# A Minibinder for an ATP-Binding Protein: Strand Pairing and a Helical Face

## The target and its site

The target is an ATP-binding protein, and the sequence shown may be only one domain of it.

Target sequence: MSGNNVNSIELRLPSRLGFEKIAMSTASSVAKLMGFAPDRVEDLKTAVAEACINAMEHGNKLDESLIVGVILSMDETSLEVKVLDTGTGPPSGVHAPDMDKKMHGEEASRGMGMFLIQSLVDEAEWVSAPLTGSYARLVIRLRKTED

The site has two parts. One is a strand, target residues N7 to P14, whose side chains alternate between oily (I9, L11, L13) and polar or charged (S8, E10, R12). The other is a helical surface, where F19, I22, V30 and L33 offer oily patches among K21, S25, T26 and S29. R16 and E64 add charge near one end.

The binder is a minibinder of 64 residues.

Starting design: PGFVDIFLKNPNGTEFALQLEVDEGTIEKLIKFAEELVEVLMNKPDSDEEIDELMKRIEEKYNQ

A model of the two together, with the target as the first chain:
Amino acid sequence: MSGNNVNSIELRLPSRLGFEKIAMSTASSVAKLMGFAPDRVEDLKTAVAEACINAMEHGNKLDESLIVGVILSMDETSLEVKVLDTGTGPPSGVHAPDMDKKMHGEEASRGMGMFLIQSLVDEAEWVSAPLTGSYARLVIRLRKTED
Amino acid sequence: PGFVDIFLKNPNGTEFALQLEVDEGTIEKLIKFAEELVEVLMNKPDSDEEIDELMKRIEEKYNQ
Repeated sequence: MSGNNVNSIELRLPSRLGFEKIAMSTASSVAKLMGFAPDRVEDLKTAVAEACINAMEHGNKLDESLIVGVILSMDETSLEVKVLDTGTGPPSGVHAPDMDKKMHGEEASRGMGMFLIQSLVDEAEWVSAPLTGSYARLVIRLRKTED
Repeated sequence: PGFVDIFLKNPNGTEFALQLEVDEGTIEKLIKFAEELVEVLMNKPDSDEEIDELMKRIEEKYNQ
């Protein structure tokens, strides 16, 4: 990114299934250019897809007048993706069924997608706040194990 | 039909903005343009003026 001042990309998407592909492709392109391995790039794409679909479907109820915001923020070693919706936050008490373990995130009762996201990225968190709205935050990091 | 907004921001607060009309038939066209935009902007040493010109050209090309 030397010589280029861009360190943040924001997408505003209508809440309509299919449009998450734009966010997936953008995140994939950024991750590739930052040097992430192909399997990390594919995992990020899947996580972004799941986060966007959750925002469109569960957060915004597929109301096409509501947008899903996708904010990509990058530095030398990490890519952060925030997926924002205008929903009221996750309903309490609903958990994704899981044959081999239970979900711990009761604030995010959006089922199997949240579990999947946690397995695909280095950090995943879901934030729900009345004044700032709800978002999913995903982070992947370039790894260094030696000098 | 809907609209997709793309904003690019630099650390000093300068923003570049692009709005593209899109529907089910043009999503793949927009995906290709977004991939191309990201590749050019992130691999190339650019001035703010070059970024703005590129964004305008992408918008014109897409809307044709």

Its first strand paired with the target strand through backbone hydrogen bonds from D5, F7 and K9, while V4, I6 and L8 lay against L13, L11 and I9. Its first helix set I27, L30, I31, V38 and M42 against the target's helical surface. Between them, E24 formed a salt bridge with target R16.

Structures and outcomes here are both computed: the effects on binding are a prediction model's reasonable guesses, and none was measured. Each variant below was built on the running best, which changed only when a variant was predicted to bind better.

## P1Y, K9N, E24K, I31Y

The first variant changed four binder positions in the starting design. P1 only grazed target R16, K9 paired through its backbone with N7 and S8, E24 held its salt bridge with R16, and I31 lay against K21 and I22.

What happens to predicted binding with these four edits is that it goes down, so the starting design remained the running best. Y1 gained a backbone hydrogen bond to R16, N9 added a hydrogen bond to S8, and Y31 kept its neighbors. K24, however, had no steady contact. Swapping a negative charge for a positive one near R16 probably hurt, though the edits were not separated.

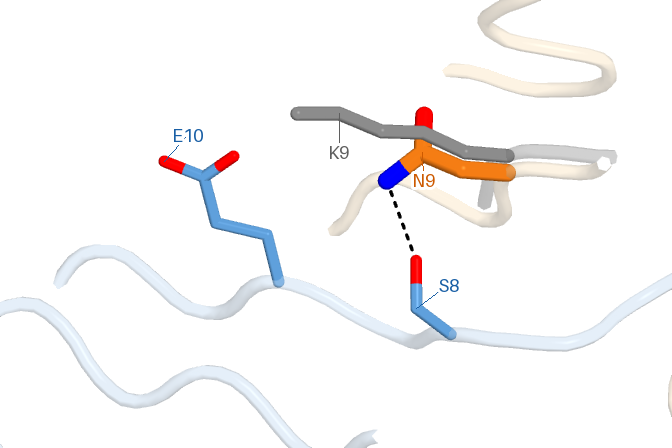
Close-up of K9N with target residues S8 and E10; the old side chain is gray, the new one orange and the target blue. Here and below, any dashes link polar atoms that lie close in one sampled model; the text follows the consensus of the predictions, so the two can differ.

## V4A, L41N, N43W, D46N

In the running best, V4 sat against L13 and F19 of the target. L41 and D46 only brushed N4, and N43 had no steady contact.

Now, when it comes to V4A, L41N, N43W and D46N together, predicted binding to the target gets much worse, and the running best stood. The model gave no reliable placement for this variant, so its new contacts cannot be read. Alanine's smaller oily surface at position 4 may have contributed, but the other three edits could have too.

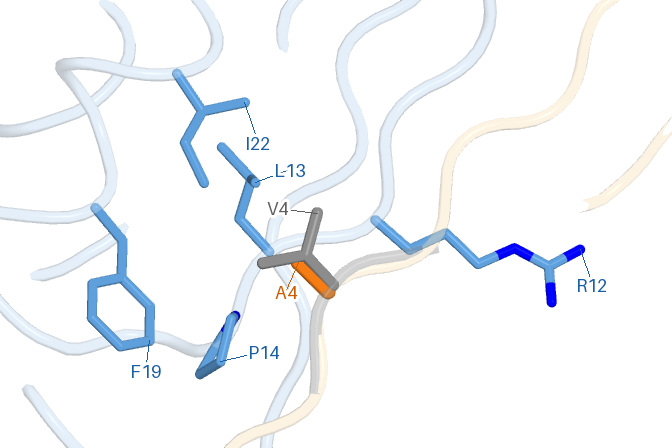
Close-up of V4A with target residues R12, L13, P14, F19 and I22.

## L8F, N10K, P11S, V38I

Three of these edits fell at the end of the binder's strand and one in its helix. L8 lay against I9, N10 lightly touched N5, V6 and N7, P11 rested on N5 and N7, and V38 met S29 and V30.

On the matter of L8F, N10K, P11S and V38I, predicted binding improves. All four were carried forward in a new running best. F8 still covered I9, and K10 now lay along N4, N5 and V6. S11 formed hydrogen bonds to the backbone of G3 and N5, as well as a backbone pairing with N5. I38 reached T26 and S29. Proline lacks the backbone hydrogen that serine can offer, which may be part of the gain, but no single edit can claim it.

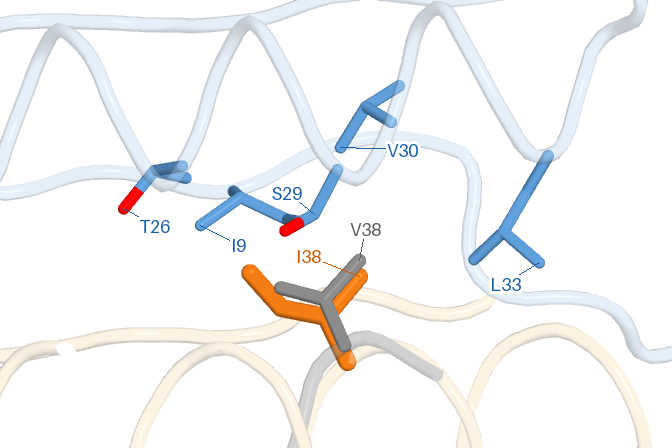
Close-up of V38I with target residues I9, T26, S29, V30 and L33.

## F3Y

This single edit added a hydroxyl group to an aromatic ring near the start of the binder's strand. F3 was only lightly in touch with R12 and P14.

What happens to predicted binding with F3Y is that it stays put, and the running best kept F3. Y3 had the same slight contact with R12 and P14. A side chain this loosely engaged probably has little influence either way.

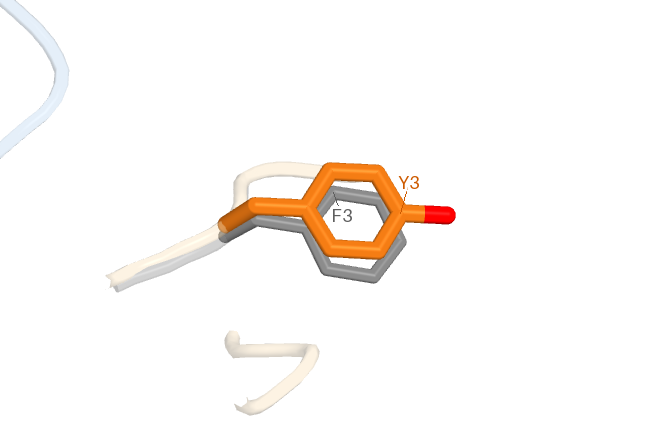
Close-up of F3Y; no target residue is close enough to be drawn.

## D5N, K9N, N12T, I27E

D5 and K9 both paired with the target strand through their backbones, D5 with R12 and K9 with N7 and S8. N12 lay against N4 and hydrogen-bonded to it. On the helix, I27 covered G18 and F19.

Now, when it comes to D5N, K9N, N12T and I27E, predicted binding gets much worse, and the running best was kept. N5 and N9 preserved the strand pairing, and N9 added a hydrogen bond to S8. T12 lost its contact with N4, and E27 merely grazed G18 and K21. A charged side chain replacing an oily one beside F19 is a likely cost, although the edits came as a group.

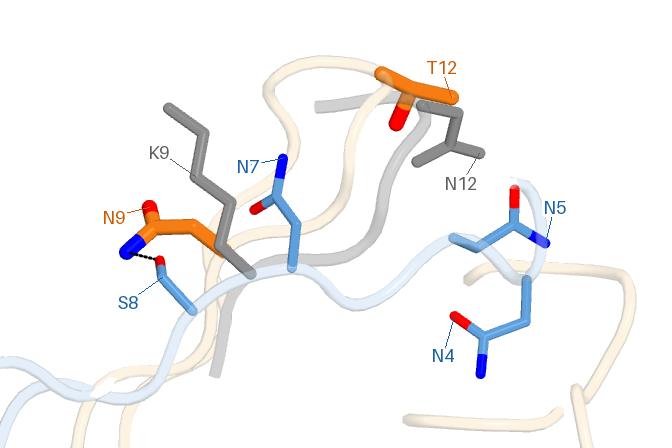
Close-up of K9N and N12T with target residues N4, N5, N7 and S8.

## F7Q, F8W, K9H, L30A

F7 paired with E10 through its backbone while its ring covered E10 and R12. F8 lay against I9, K9 paired with N7 and S8, and L30 sat on I22.

On the matter of F7Q, F8W, K9H and L30A, predicted binding suffers, and nothing was carried forward. Q7 kept the backbone pairing but lost the side-chain contact with E10 and R12. W8 touched V6 as well as I9, and H9 lay against S8. A30 still met I22, with a much smaller side chain. Reduced coverage at positions 7 and 30 may explain the loss, but the group leaves that open.

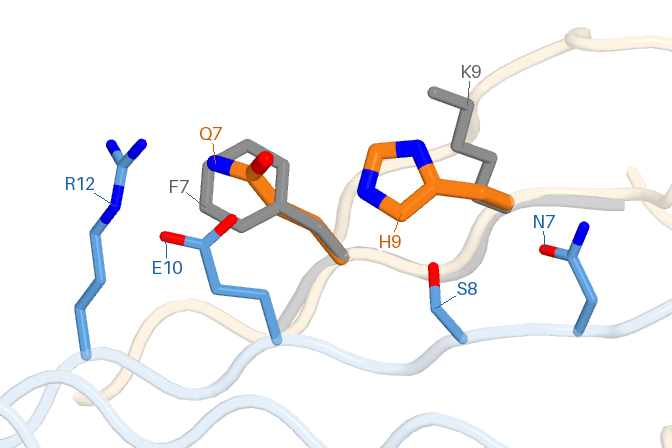
Close-up of K9H and F7Q with target residues N7, S8, E10 and R12.

## F8M, V22N, L41T

F8 lay against I9, V22 against F19, and L41 made only slight contact with V6.

What happens to predicted binding with F8M, V22N and L41T is that it goes down, so the running best was unchanged. M8 reached both V6 and I9, and T41 touched V6 as lightly as before. N22 was left with a marginal contact to F19. Polar asparagine probably suits that aromatic neighbor less well than valine, though this trial does not isolate it.

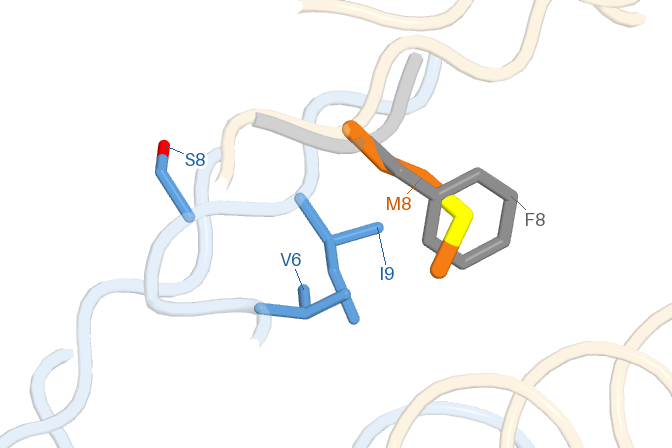
Close-up of F8M with target residues V6, S8 and I9.

## F8Y, K9E, E35F, L41K

Here F8 covered I9, K9 paired with N7 and S8, E35 hydrogen-bonded to S25, and L41 lay at the edge of V6.

Now, when it comes to F8Y, K9E, E35F and L41K, predicted binding gets much worse, and the running best stood. The model could not place this variant reliably, so no new contacts can be described, and the contacts do not explain which edit mattered.

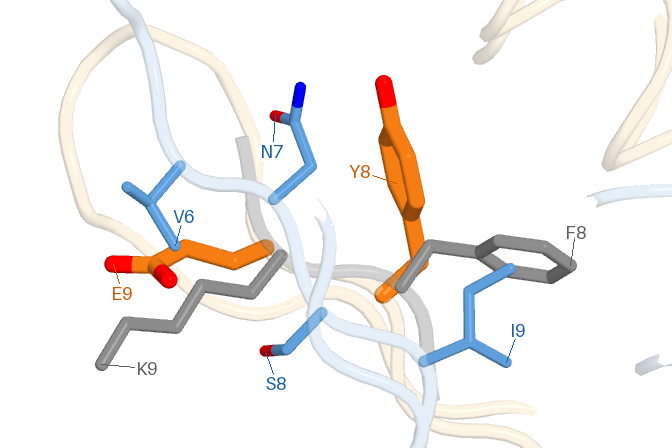
Close-up of K9E and F8Y with target residues V6, N7, S8 and I9.

## F3K, V22L, L30H

F3 made its usual slight contact with R12 and P14, V22 sat on F19, and L30 sat on I22.

On the matter of F3K, V22L and L30H, predicted binding suffers, and the running best was retained. K3 touched the target as little as F3 had, and L22 covered both F19 and I22. H30 had no steady contact at all. Losing an oily side chain opposite I22 is the likeliest cost visible in the contacts.

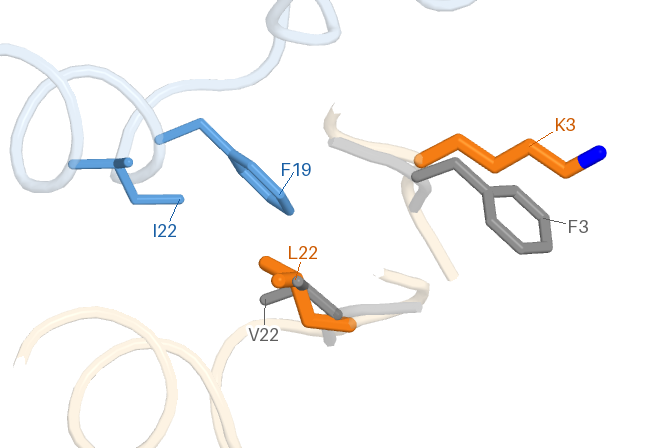
Close-up of V22L and F3K with target residues F19 and I22.

## G2H

This single edit gave a side chain to a loop position that had none. G2 made no steady contact with the target.

What happens to predicted binding with G2H is that it goes up, and H2 joined the running best. H2 lay against P14, F19 and E64, while I27 gave up its contact with G18. With only one edit, the gain belongs to it. Histidine's ring probably suits F19, and its polar character suits the edge near E64.

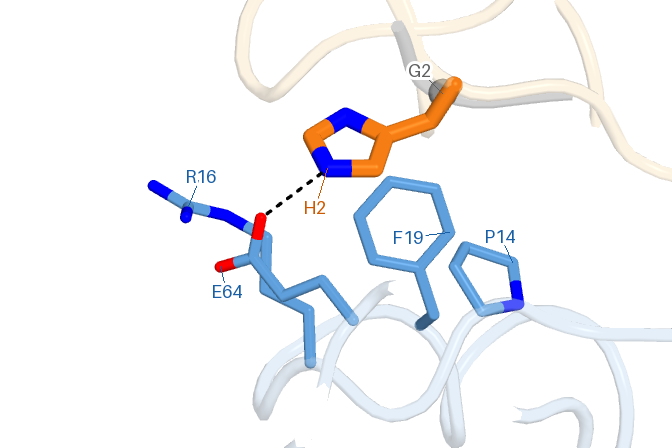
Close-up of G2H with target residues P14, R16, F19 and E64.

## I6V

I6 sat in the middle of the paired strand, against L11.

Now, when it comes to I6V, predicted binding to the target gets worse, so isoleucine stayed. V6 still met L11, but S11 lost its hydrogen bond to the backbone of N4. Valine is slightly smaller, which probably left L11 less well covered.

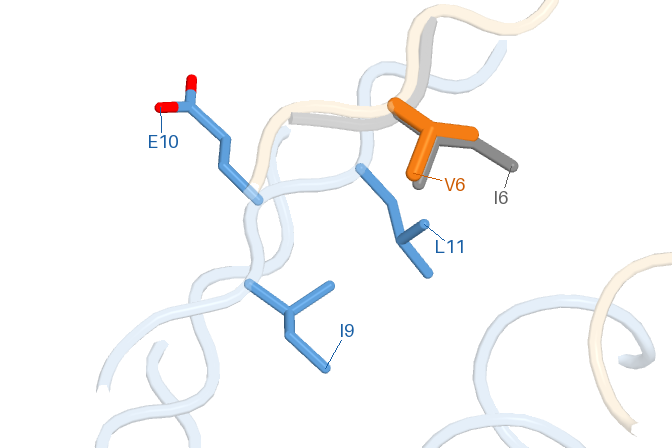
Close-up of I6V with target residues I9, E10 and L11.

## I31T, I38H, L41Y

All three positions were on the binder's helix. I31 lay against K21, I22 and S25, I38 against T26 and S29, and L41 lightly against V6.

On the matter of I31T, I38H and L41Y, predicted binding suffers badly, and the running best was kept. T31 retained only a backbone hydrogen bond to S25. H38 met I9 and T26, and Y41 still just skimmed V6. The loss of oily surface on the helix is a plausible cause, but it cannot be pinned to one position.

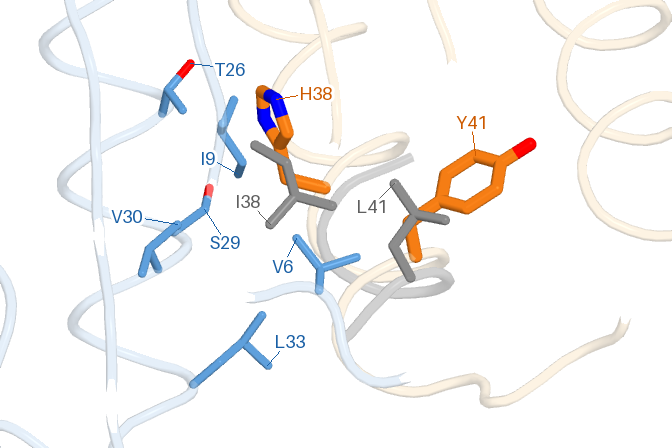
Close-up of I38H and L41Y with target residues V6, I9, T26, S29, V30 and L33.

## F3M, I6V, I27N, L30V

F3 lay loosely near R12 and P14, I6 covered L11, I27 covered F19, and L30 covered I22.

What happens to predicted binding with F3M, I6V, I27N and L30V is that it goes down, and none of the edits was kept. M3, V6 and V30 held their old neighbors, but N27 turned from F19 to K21, and I31 lost K21 and I22. I6V had already been unfavorable alone; asparagine's polarity at position 27 may have added to it.

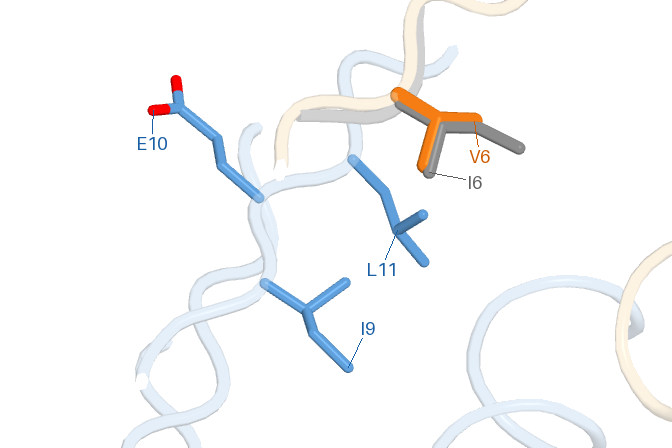
Close-up of I6V, made here alongside other edits, with target residues I9, E10 and L11.

## E24Q

E24 lay against R16 and formed a salt bridge with it. This edit removed the charge while keeping the side chain's length.

Now, when it comes to E24Q, predicted binding stays where it was, and E24 remained in the running best. Q24 hydrogen-bonded to the backbone of L17, and I27 gained contacts with G18 and I22. The new hydrogen bond may have made up for the lost salt bridge.

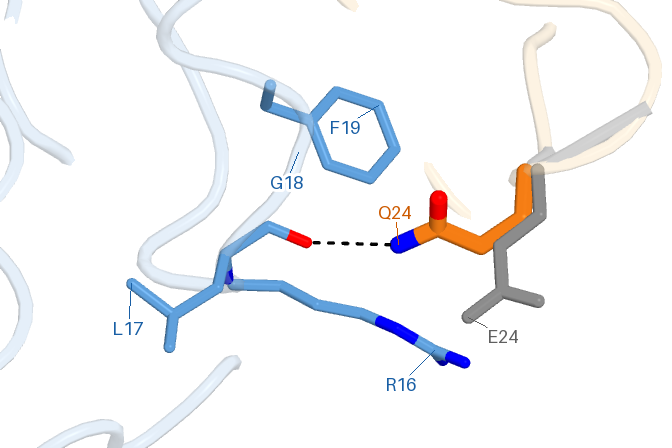
Close-up of E24Q with target residues R16, L17, G18 and F19.

## I27R, N43A, D48Q

I27 lay against F19. N43 was marginally in touch with M1 and L33, and D48, in the second helix, was away from the target.

On the matter of I27R, N43A and D48Q, predicted binding suffers, and the running best stood. R27 touched G18 and I22 but lay close to R16 and K21, both also positive. A43 and Q48 had no steady contact. Repulsion between like charges is a likely reason.

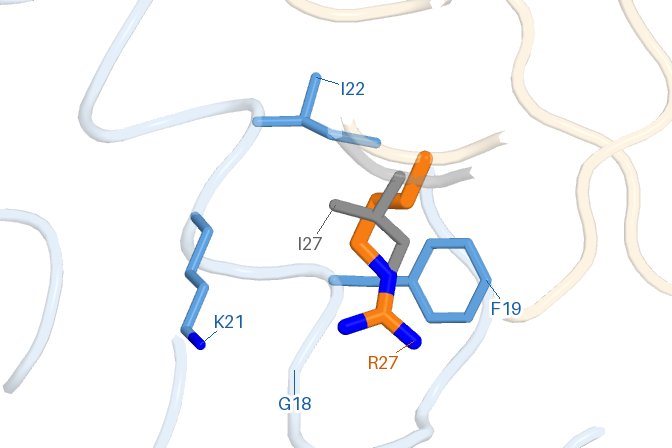
Close-up of I27R with target residues G18, F19, K21 and I22.

## H2Q, E28Q, I31H

H2 lay against P14, F19 and E64, E28 was at the fringe of K21, and I31 covered K21, I22 and S25.

What happens to predicted binding with H2Q, E28Q and I31H is that it stays put, so the running best did not change. Q2 kept P14 and F19 and hydrogen-bonded to R16 and E64. Q28 had no steady contact, and H31 kept only a slight one with S25. Q2's new hydrogen bonds may have offset losses on the helix.

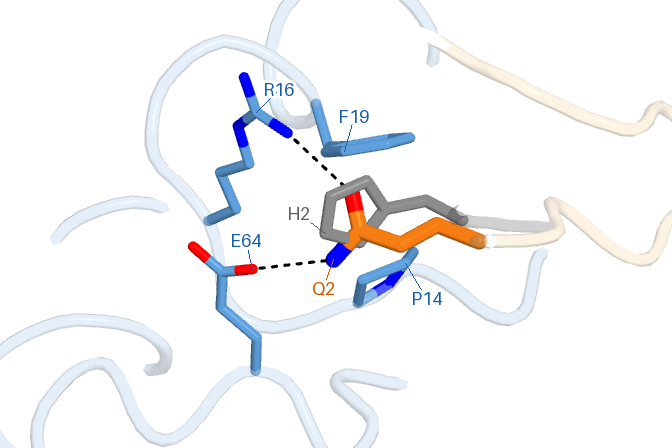
Close-up of H2Q with target residues P14, R16, F19 and E64.

## N12S

N12 lay against N4 and hydrogen-bonded to it.

Now, when it comes to N12S, predicted binding stays where it was, and N12 was retained. S12 hydrogen-bonded to N4 through both its backbone and its side chain, while S11 lost its bond to N4's backbone. Both side chains are small and polar, which probably makes them interchangeable here.

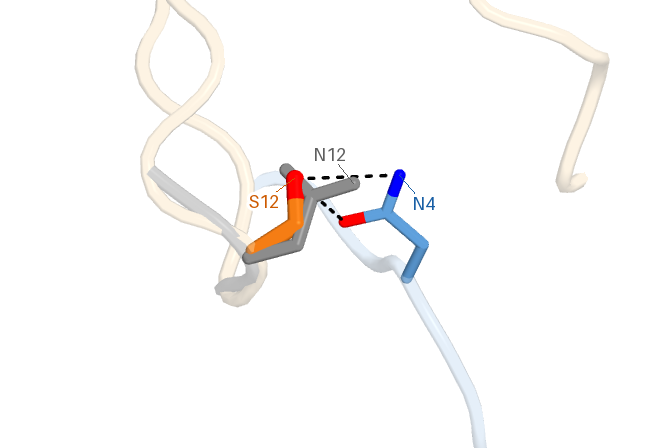
Close-up of N12S with target residue N4.

## I27L, E39D, L41F

I27 covered F19, E39 made slight contact with L33, and L41 did the same with V6.

On the matter of I27L, E39D and L41F, predicted binding is unaffected, and the running best remained. L27 met F19 and I22, and D39 was as marginal as E39. F41 now lay against N7 and I9, but K10 lost N4 and N5. Leucine is as oily as isoleucine, so it probably does the same job at 27.

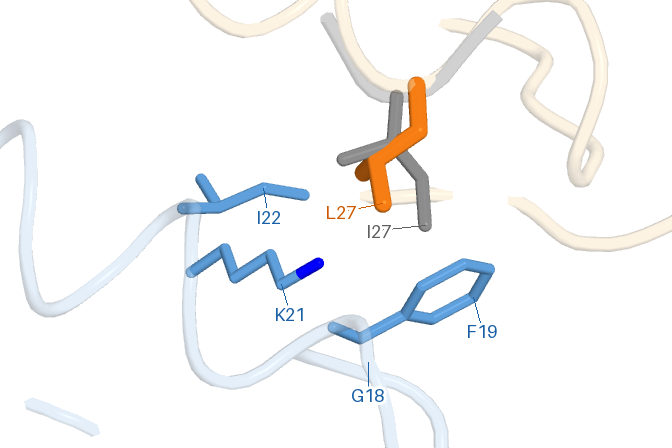
Close-up of I27L with target residues G18, F19, K21 and I22.

## K9R, E24D, L41F

K9 paired with N7 and S8 through its backbone, E24 held R16 by a salt bridge, and L41 only skirted V6.

What happens to predicted binding with K9R, E24D and L41F is that it goes up, and all three edits entered the running best. R9 kept its pairing with S8 and formed a salt bridge with E10, despite lying near positive R12. D24 preserved the salt bridge with R16, and F41 again reached N7 and I9. The new charge pairing at E10 is a plausible contributor, but the edits were not tested apart.

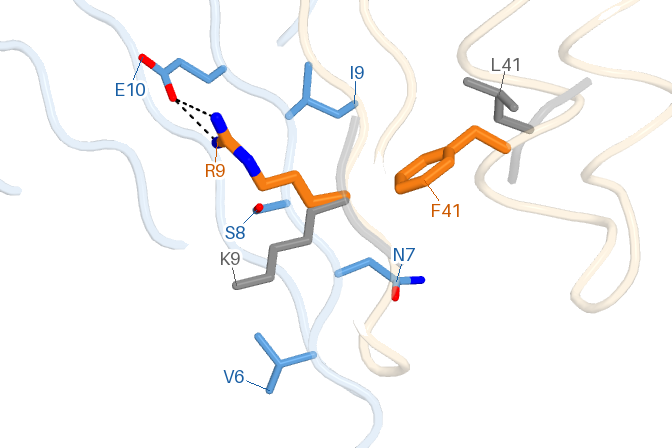
Close-up of K9R and L41F with target residues V6, N7, S8, I9 and E10.

## The final design

This last variant was the overall best, predicted to bind far better than the starting design. It carries G2H, L8F, K9R, N10K, P11S, E24D, V38I and L41F.

Final design: PHFVDIFFRKSNGTEFALQLEVDDGTIEKLIKFAEELIEVFMNKPDSDEEIDELMKRIEEKYNQ

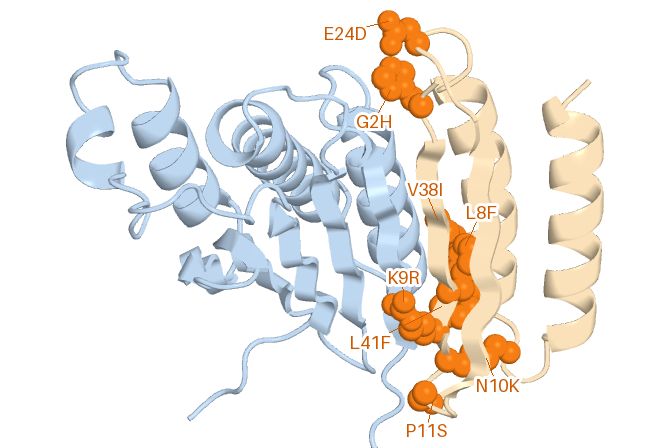
The whole final complex, with the target pale blue, the binder pale orange and the side chains that differ from the start shown as orange spheres.

## What this target wants from a binder

The predictions favor a binder strand that pairs with target residues N7 to R12 and presents oily side chains to the oily ones there. Isoleucine at position 6, against L11, has the clearest support, since valine alone was predicted to be worse. V4 and F8 fill similar roles against L13, F19 and I9, but their replacements were tested only in groups. F7 is best left aromatic on present evidence, with the same caution.

On the helix, position 27 calls for an oily side chain beside F19. Leucine came in a neutral group, whereas glutamate, asparagine and arginine all came in unfavorable ones. Position 30 appears to want leucine opposite I22, and 38 an oily residue near T26 and S29. Position 31 is less certain: histidine there was tolerated alongside a change at position 2.

Polar groups belong at the edges. Histidine at position 2 has direct support, and glutamine may serve there too. Near R16, position 24 can be acidic or neutral, but lysine is a poor prospect. Arginine at 9 and phenylalanine at 41 are promising rather than proven. The main things to avoid are polar or charged side chains facing F19 and I22, and added positive charge beside R16 and K21. Positions 3 and 12 seem to leave more freedom, since the single edits tried there changed little.